# Side-chain swaps in an antibody Fv against a DUF6898 protein

The starting design is an antibody Fv of 236 residues that the prediction cannot place reliably on its target, a DUF6898 domain-containing protein from Rhodospirillales. The target sequence may cover just one domain of that protein.

Target: MRHQGYILEFHQVGSYVKVSAFDPVTLTEVSTMGPANLSQAELGRLAIRKLEFVLARQNADSAGGTPGERK

Starting design: VH: EVQLVQSGAEVKKPGESLKISCKGSGYSSTNSVNGWVRQMPGKGLEWMGDIISDPGEITYSEKFKVQVTISADKSISTAYLQWSSLKASDTAMYYCARLDFYSDDDDFGQFAYWGQGTLVTVSS VL: DIVMTQTPLSLSVTPGQPASISCRSSQSLQDSNGNIYLHWYLQKPGQSPQLLIYKASNRASGVPDRFSGSGSGTDFTLKISRVEAEDVGVYYCSQSHLLPITFGQGTKVEIK

Structure prediction before any mutation:
């Protein structure tokens, strides 16, 4: 399932749903979990928010360099 | 590796408030659920509820829904359990437990990691 | 709520002998794909619970192979092929099929 250029997958595991979000540009994939009573739209937003947080950290780490290089 | 370290034992009086904590460390993953489990003296285990570390989604057992508040501060990898007004019947051991889920595995739904417990004693 | 019922509630075992604990659920813990949401925990005296078996039959990391789990649907069994002194404690079954997550009453295992 595509959403904002991301690919979403939903897998219910008992009381919870594992939601995976994949960014095909960076090849970044994350997963998160929500209770099974949330809607697919609500669950999707959880995964996308996590993916975007991870993508923002990747950009910050690349722009900032590594801590060990500041001597 | 993964460790859950809970705040220390508490001795309180009825009507007082309390917030206990559970700090996670080790292989930090945003793919976790922090659950709270009560064990009354000499009794079994009761699931109270949990919080998904990111995005902070909370689920309560109906038994505990109005008695406690579950929260977290993901910036310090800490989950909290809180009472606004303690009762003598709140005397128990409180465990935090962590459920991890992995992108390539369907093994979540079990608590693989447990804190050492926080003994809460409420007496006049 | 799914009610979890353990039998026996107490078990006294001669060292080296087998032990068996039953857990029954008030409704199936198995989904349409055959996945089973039944787990076993051990709480040794004075310690936190620890995961022994997940999804009915999978041993958690570091758990000796004398522990085995089996069952499906609503009937589950934990077996200890040869009970050792370190196996004393209270054993709990738990389900994560439907919220709320629930536990059995516990089975206290002692060495006689």
């Amino acid at each position: 399932m595509r959403h904002q250029g991301y690919i979403l997958e939903f897998h219910q595991v008992g009381s919870y749903v594992k939601v995976s979000a994949f960014d095909p540009v960076t090849l970044t994939e994350v997963s998160t979990m929500g209770p099974a009573n949330l809607s697919q739209a609500e669950l999707g937003r959880l995964a996308i928010r996590k993916l975007e947080f991870v993508l923002a950290r990747q950009n910050a780490d690349s722009a900032g360099g590594t801590p060990g290089e500041r001597k | 590796e993964v460790q859950l370290v809970q705040s220390g034992a508490e001795v309180k009086k009825p009507g007082e408030s309390l917030k206990i904590s559970c700090k996670g460390s080790g292989y930090s993953s945003t793919n976790s659920v922090n659950g709270w489990v009560r064990q009354m003296p000499g009794k079994g285990l009761e699931w109270m509820g949990d919080i998904i570390s990111d995005p902070g989604e909370i689920t309560y057992s109906e038994k505990f829904k109005v008695q406690v508040t579950i929260s977290a501060d993901k910036s310090i990898s800490t989950a909290y359990l809180q009472w606004s007004s303690l009762k003598a019947s709140d005397t128990a051991m409180y465990y935090c437990a962590r459920l991890d889920f992995y992108s390539d595995d369907d093994d979540f739904g079990q608590f693989a990691y447990w804190g050492q417990g926080t003994l809460v004693t409420v007496s006049s | 709520d799914i009610v979890m019922t353990q039998t026996p509630l107490s078990l006294s075992v001669t060292p080296g002998q087998p032990a068996s604990i039953s857990c029954r659920s008030s409704q199936s813990l198995q989904d349409s794909n055959g996945n089973i949401y039944l787990h076993w925990y051990l709480q040794k005296p004075g310690q936190s619970p620890q995961l022994l078996i997940y999804k009915a039959s999978n041993r958690a990391s570091g758990v000796p192979d004398r522990f085995s789990g089996s069952g499906s649907g609503t009937d589950f069994t934990l077996k200890i092929s040869r009970v050792e002194a370190e196996d004393v404690g209270v054993y709990y079954c738990s389900q994560s099929h439907l919220l709320p997550i629930t536990f059995g009453q516990g089975t206290k295992v002692e060495i006689k």

All structures and binding outcomes here are computed, with no measurements behind them. Residues are numbered sequentially along each chain, not by an antibody scheme. Each variant is built on the best design so far, called the reference, and compared with it.

## Heavy-chain N31T + D50R + I52T

With N31T + D50R + I52T, the binder is expected to bind less tightly. The swaps put threonines in CDR-H1 and CDR-H2 and reverse a charge in CDR-H2. Neither design has a dependable pose, so contacts cannot explain the loss. The starting design remains the reference.

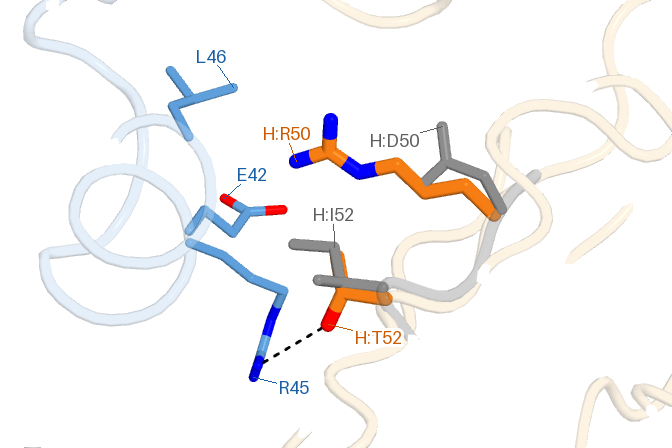
Heavy-chain I52T + D50R, with the old binder laid onto the new pose, old side chains in gray, new ones in orange and target E42, R45 and L46 in blue. Only one of the repeated predictions is pictured each time, with dashes for its possible hydrogen bonds; a bond that most other predictions lack is treated as absent in the text.

## Heavy-chain S103T

In predicted binding, the S103T variant is essentially unchanged. The swap adds a methyl group in CDR-H3 while keeping the hydroxyl. Placement on the target stays uncertain, and the swap is not kept.

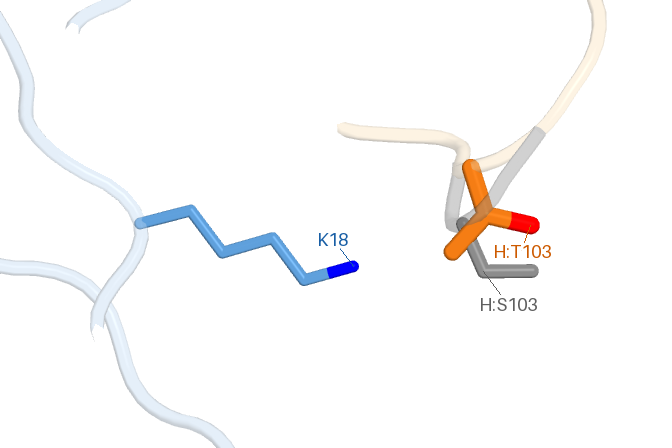
Heavy-chain S103T near target K18, with the old binder laid onto the new pose.

## Heavy-chain S103T + D105E + light-chain Y37H

Grafting these swaps onto the reference leaves its modelled grip about the same. The CDR-H3 changes are conservative, and light-chain Y37H puts a smaller ring in CDR-L1. No clear binding mode emerges, and the reference stands.

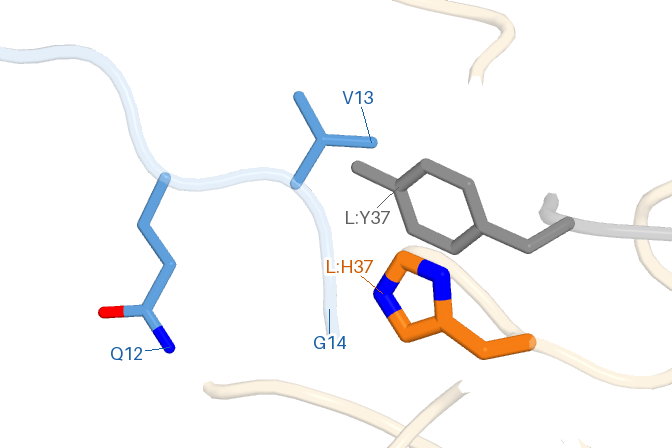
Light-chain Y37H near target Q12, V13 and G14.

## Heavy-chain E57Y

The computed verdict on E57Y is improved binding. The Fv now takes a defined position, with the new CDR-H2 tyrosine resting against target P35 and L38. An aromatic ring probably suits these nonpolar side chains better than glutamate, whose charge is costly to withdraw from water. This variant becomes the reference.

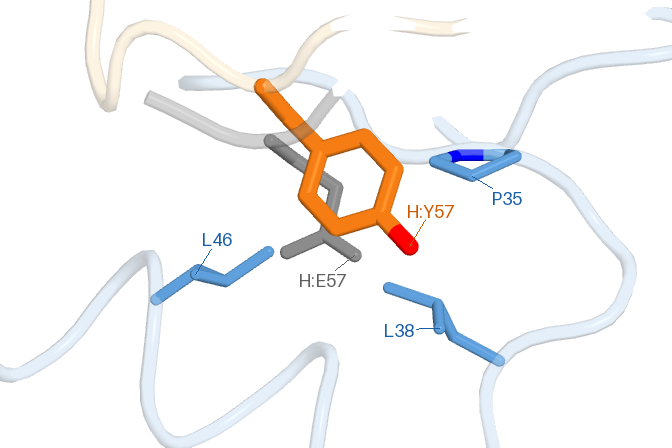
Heavy-chain E57Y with target P35, L38 and L46.

## Heavy-chain T30K + Y57F + light-chain L98I

The predicted binding outlook for this combination is negative. In the reference, the backbones of heavy-chain T30 and light-chain L98 hydrogen-bond to target K50 and S15, respectively, while heavy-chain Y57 meets target P35 and L38. The variant can no longer be placed reliably. A lysine near target K50, the missing tyrosine hydroxyl or the altered branching in CDR-L3 could each contribute. None is kept.

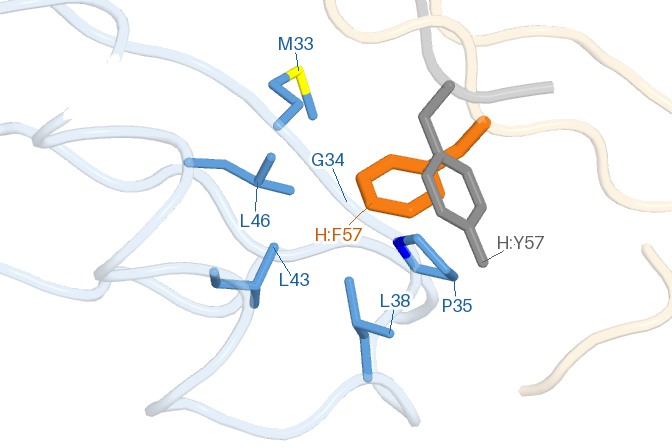
Heavy-chain Y57F with target M33, P35, L38 and L46.

## Heavy-chain D104P + F108S + G109A

With D104P + F108S + G109A in CDR-H3, the binder is expected to bind more tightly. Where D104 has no lasting contact, P104 makes a backbone hydrogen bond to target H11. F108 lies against target V13, whereas S108 only grazes it, as does A109 in place of a glycine with no stable contact.

Nearby, heavy-chain F101 gains packing against target Y16, and the backbone of heavy-chain S103 bonds to target K18. Proline and alanine both restrict backbone freedom, so the loop may be better shaped for the site, although no single swap can take the credit. All three are carried forward.

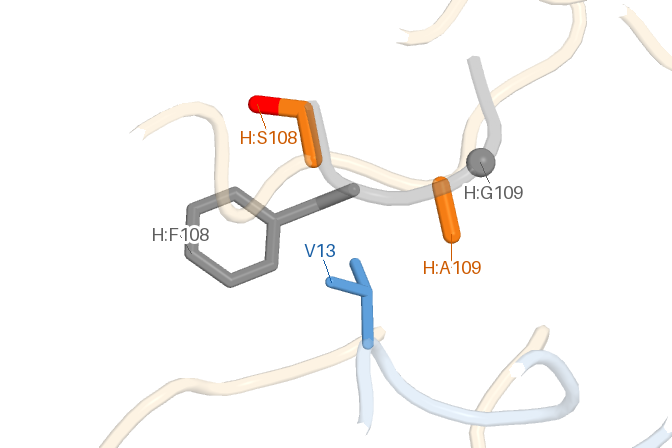
Heavy-chain F108S + G109A beside target V13.

## Heavy-chain D50M + F101W + light-chain L99S

In predicted binding, this variant is severely impaired. In the reference, heavy-chain D50 hydrogen-bonds to target Y16, heavy-chain F101 sits among target V13, Y16, K18 and M33, and light-chain L99 touches target S15 and P35. The variant has no dependable pose. Losing the carboxylate, enlarging the ring and shortening the leucine are all plausible causes, and the swaps are dropped.

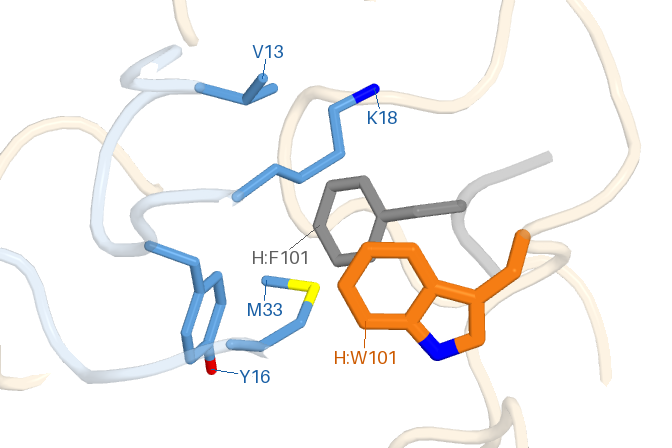
Heavy-chain F101W with target V13, Y16, K18 and M33, the variant laid onto the earlier design's pose.

## Heavy-chain V33Y + I52V + light-chain L98Q

Adding these swaps to the reference greatly loosens its modelled grip. Beforehand, heavy-chain V33 contacts target Y16, heavy-chain I52 covers target M33 and G34, and the light-chain L98 backbone bonds to target S15. Afterwards, the placement is uncertain. Tyrosine may be too large for the space beside target Y16, but its effect cannot be separated from the others. The reference stands.

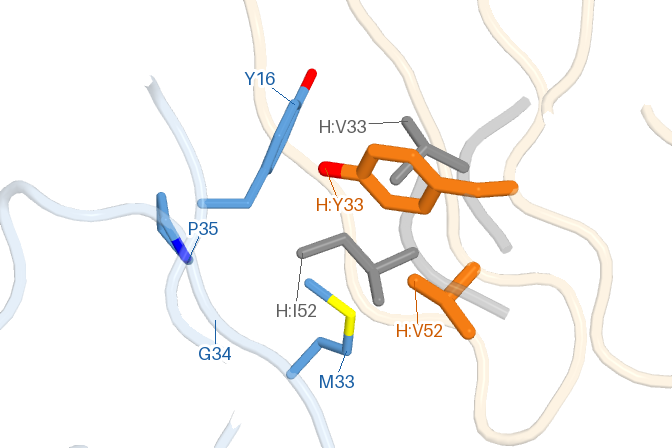
Heavy-chain V33Y + I52V with target Y16, M33, G34 and P35, the variant laid onto the earlier design's pose.

## Heavy-chain V33F + I52L + light-chain L99Q

The computed verdict on this set is sharply reduced binding. The pose shifts: heavy-chain F33 reaches beyond target Y16 to M33, G34 and P35, while heavy-chain residue 52 leaves target M33 and G34 for L46. Light-chain residue 99 keeps target S15 but loses P35.

Heavy-chain A109 gains contact with target Y16, but heavy-chain D54 loses its backbone bond to target T32 and its packing and salt bridge with target K50. The bulkier residue 33 may displace CDR-H2, trading polar anchors for packing. The swaps are not kept.

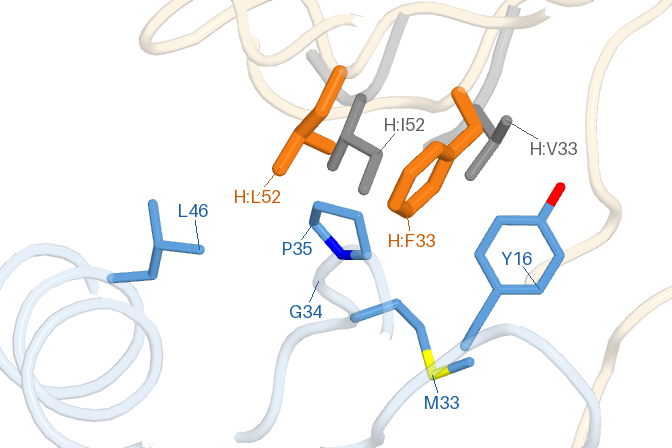
Heavy-chain V33F + I52L with target Y16, M33, G34, P35 and L46, the old binder laid onto the new pose.

## Heavy-chain D50V

The predicted binding outlook for D50V is strongly negative. This CDR-H2 aspartate both touches and hydrogen-bonds to target Y16, and with valine the Fv has no reliable placement. Valine's side chain cannot accept a bond from the tyrosine hydroxyl, which suggests that this polar pairing anchors the interface. The losses in the variants containing D50R and D50M fit that reading. Aspartate stays.

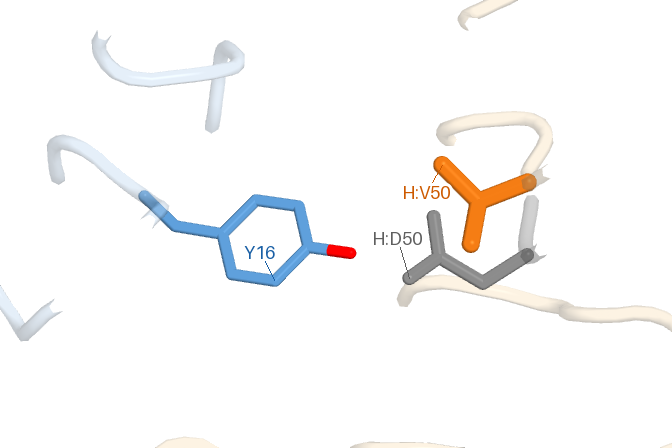
Heavy-chain D50V beside target Y16.

## Light-chain L98K

With L98K, the binder is expected to bind more tightly. This CDR-L3 position bonds to target S15 through its backbone both before and after the swap, and elsewhere heavy-chain D54 gains a hydrogen bond to target T32. Lysine may suit a solvent-facing position better than leucine, but the local contacts do not explain the gain. The variant becomes the reference.

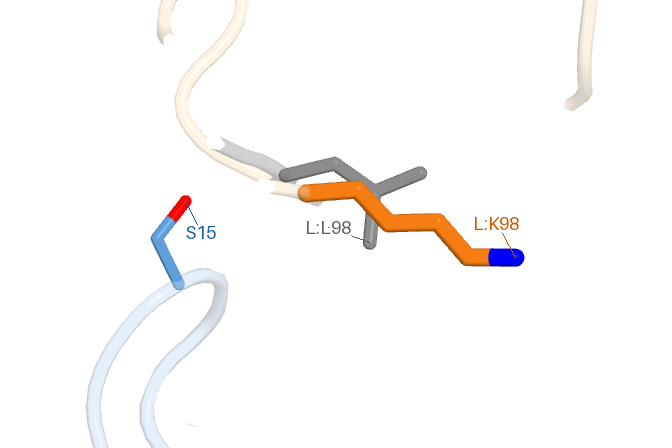
Light-chain L98K beside target S15.

## Heavy-chain P55N + L99I + light-chain H97L

In predicted binding, this variant is improved. Heavy-chain P55 leans on target L46, whereas N55 hydrogen-bonds to target T32 and the backbone of M33. Heavy-chain I99 preserves packing with target Y16, and light-chain L97 preserves a backbone-to-backbone bond with target S15. Heavy-chain N31 gains a hydrogen bond to target S31, while heavy-chain D54 loses its backbone bond to target T32.

An amide that can pair with the polar groups of a target strand is a plausible source of the gain, but P55N is not tested alone. All three swaps enter the reference.

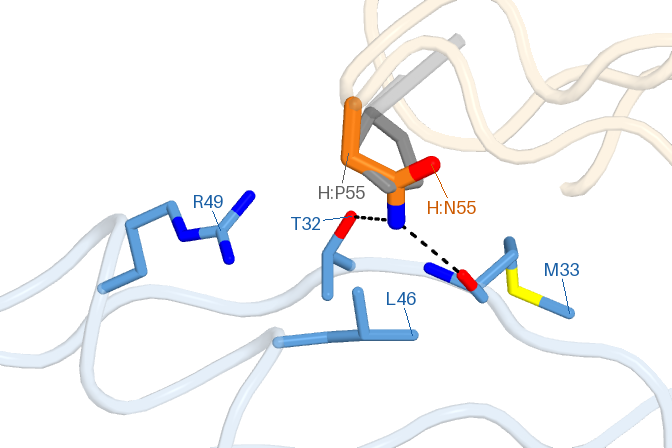
Heavy-chain P55N with target T32, M33, L46 and R49.

## Heavy-chain D106G

Grafting D106G onto the reference leaves its modelled grip about the same. Neither residue makes lasting contact with the target, so this CDR-H3 carboxylate appears dispensable. The swap is not adopted.

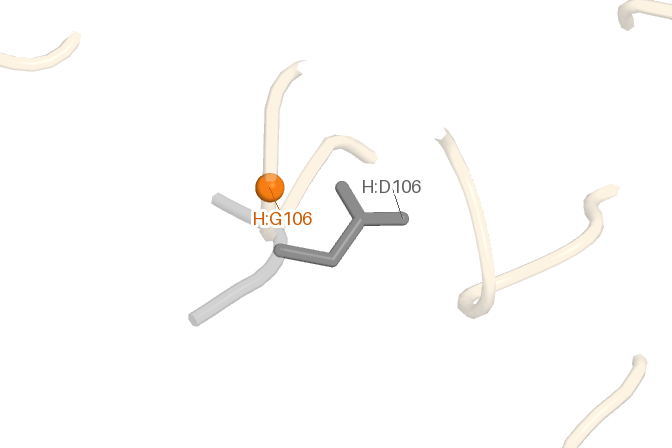
Heavy-chain D106G, with no target residue close enough to be drawn.

## Heavy-chain D107E

The computed verdict on D107E is essentially unchanged binding. The longer CDR-H3 side chain rests on target V13, which aspartate only brushes. That extra contact seems to be worth little, and the reference keeps aspartate.

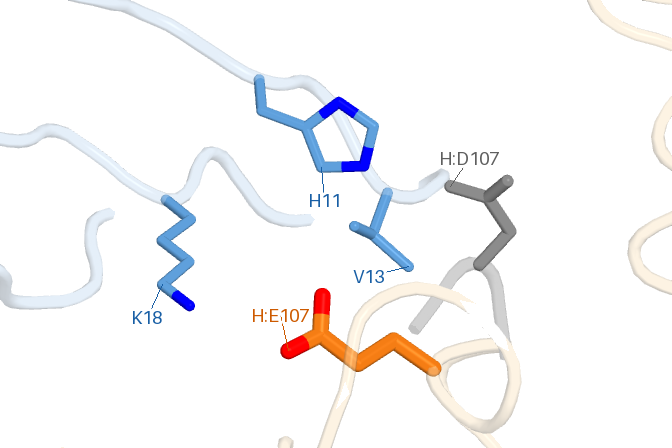
Heavy-chain D107E with target H11, V13 and K18.

## Heavy-chain D106Y

The predicted binding outlook for D106Y is neutral. Like aspartate, tyrosine finds no stable partner on the target, and light-chain I101 loses contact with target Y16 at no evident cost. Heavy-chain position 106 appears indifferent to size, and the reference stands.

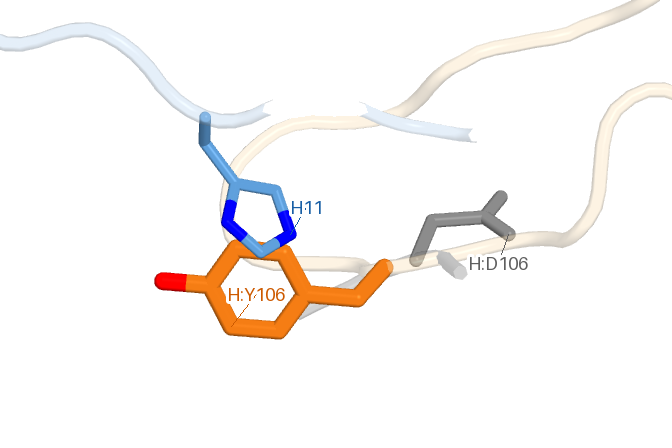
Heavy-chain D106Y near target H11.

## Heavy-chain N31D + I52F + Y57K

With N31D + I52F + Y57K, the binder is expected to bind less tightly. Heavy-chain residue 31 trades its bond to target S31 and its packing with M33 for a salt bridge to K18. Heavy-chain F52 spreads from target M33 onto Y16, G34 and P35, while heavy-chain K57 retains target P35 and L38 but lacks the tyrosine's contact with L46.

Heavy-chain N55 picks up target L46, and light-chain I101 loses target Y16. The new contacts apparently fail to compensate for those they replace, and the swaps are dropped.

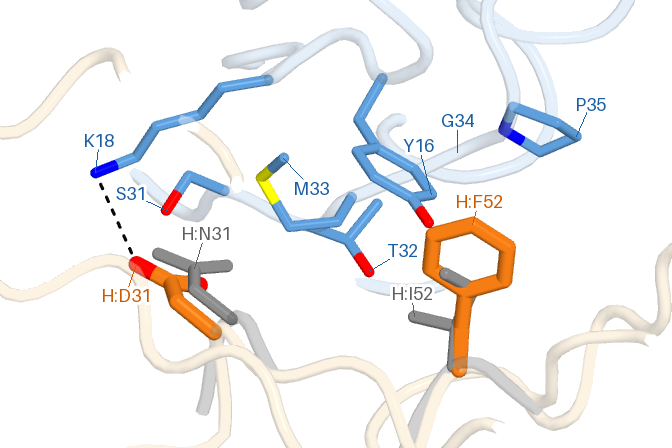
Heavy-chain I52F + N31D with target Y16, K18, S31, M33 and P35.

## Heavy-chain S32F + I52F + Y57F

In predicted binding, the S32F + I52F + Y57F variant is impaired. Heavy-chain residue 32 has no lasting contact in either form. Heavy-chain F52 again spreads over target Y16, M33, G34 and P35, and target L46 again passes from heavy-chain residue 57 to N55. Heavy-chain N31 loses target M33, and light-chain I101 loses target Y16.

The repeated pattern suggests that a ring at heavy-chain position 52 disturbs its neighbors, though both I52F variants also replace Y57. The reference stands.

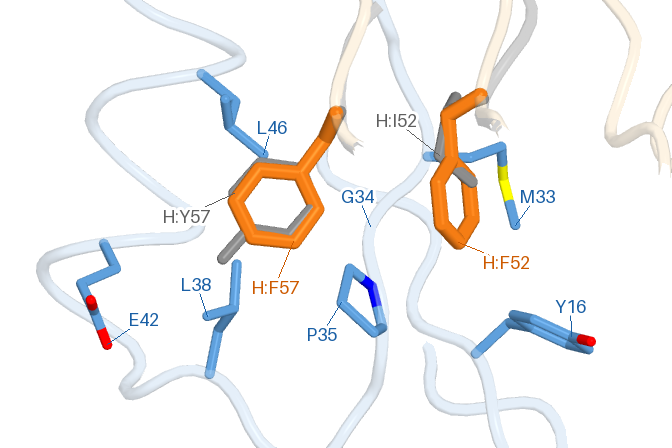
Heavy-chain I52F + Y57F with target Y16, M33, P35, L38 and L46.

## Heavy-chain N31F

Adding N31F to the reference leaves its modelled grip about the same. The CDR-H1 ring gives up the hydrogen bond to target S31 and lies across target K18, S31, T32 and M33, while heavy-chain D54 loses packing with target K50. The gains and losses may cancel, and the swap is not kept.

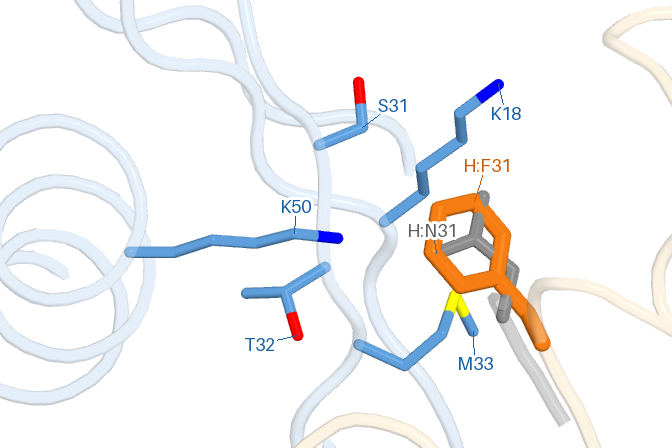
Heavy-chain N31F with target K18, S31, T32, M33 and K50.

## The resulting design and what the target favors

The best design carries heavy-chain P55N + E57Y + L99I + D104P + F108S + G109A and light-chain H97L + L98K. It is predicted to bind far better than the start, with a confidently modelled interface.

Final design: VH: EVQLVQSGAEVKKPGESLKISCKGSGYSSTNSVNGWVRQMPGKGLEWMGDIISDNGYITYSEKFKVQVTISADKSISTAYLQWSSLKASDTAMYYCARIDFYSPDDDSAQFAYWGQGTLVTVSS VL: DIVMTQTPLSLSVTPGQPASISCRSSQSLQDSNGNIYLHWYLQKPGQSPQLLIYKASNRASGVPDRFSGSGSGTDFTLKISRVEAEDVGVYYCSQSLKLPITFGQGTKVEIK

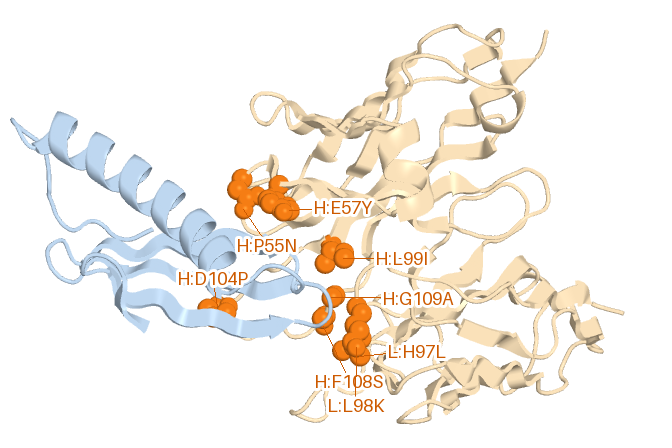
The whole final complex, with the target in pale blue, the binder in pale orange and side chains that differ from the start as orange spheres.

The predictions favor a binder that surrounds target Y16 with a hydrogen-bond acceptor and nonpolar side chains. Heavy-chain D50 supplies the acceptor, while heavy-chain V33, I99, F101 and A109 and light-chain I101 supply the packing. They also favor tyrosine at heavy-chain position 57, against target P35, L38 and L46. Single swaps support both D50 and Y57.

Along the target strand from S31 to M33, the favored arrangement is mostly polar. Heavy-chain N31, D54 and N55 form hydrogen bonds, with D54 also pairing with target K50 and heavy-chain I52 covering target M33. The target loop at G14 and S15 is held by light-chain Y37, L99 and the backbone of residues 96 to 98, where lysine is preferred to leucine at 98.

The predictions argue most directly against removing the heavy-chain D50 carboxylate. They also disfavor aromatic residues at heavy-chain position 33 and replacements of heavy-chain I52, heavy-chain F101 or light-chain L99, although that evidence comes only from combined swaps. Heavy-chain positions 106 and 107 tolerate the changes tried, as position 31 tolerates phenylalanine, without predicted benefit. Extra contact alone is therefore a poor guide, especially where it displaces existing hydrogen bonds.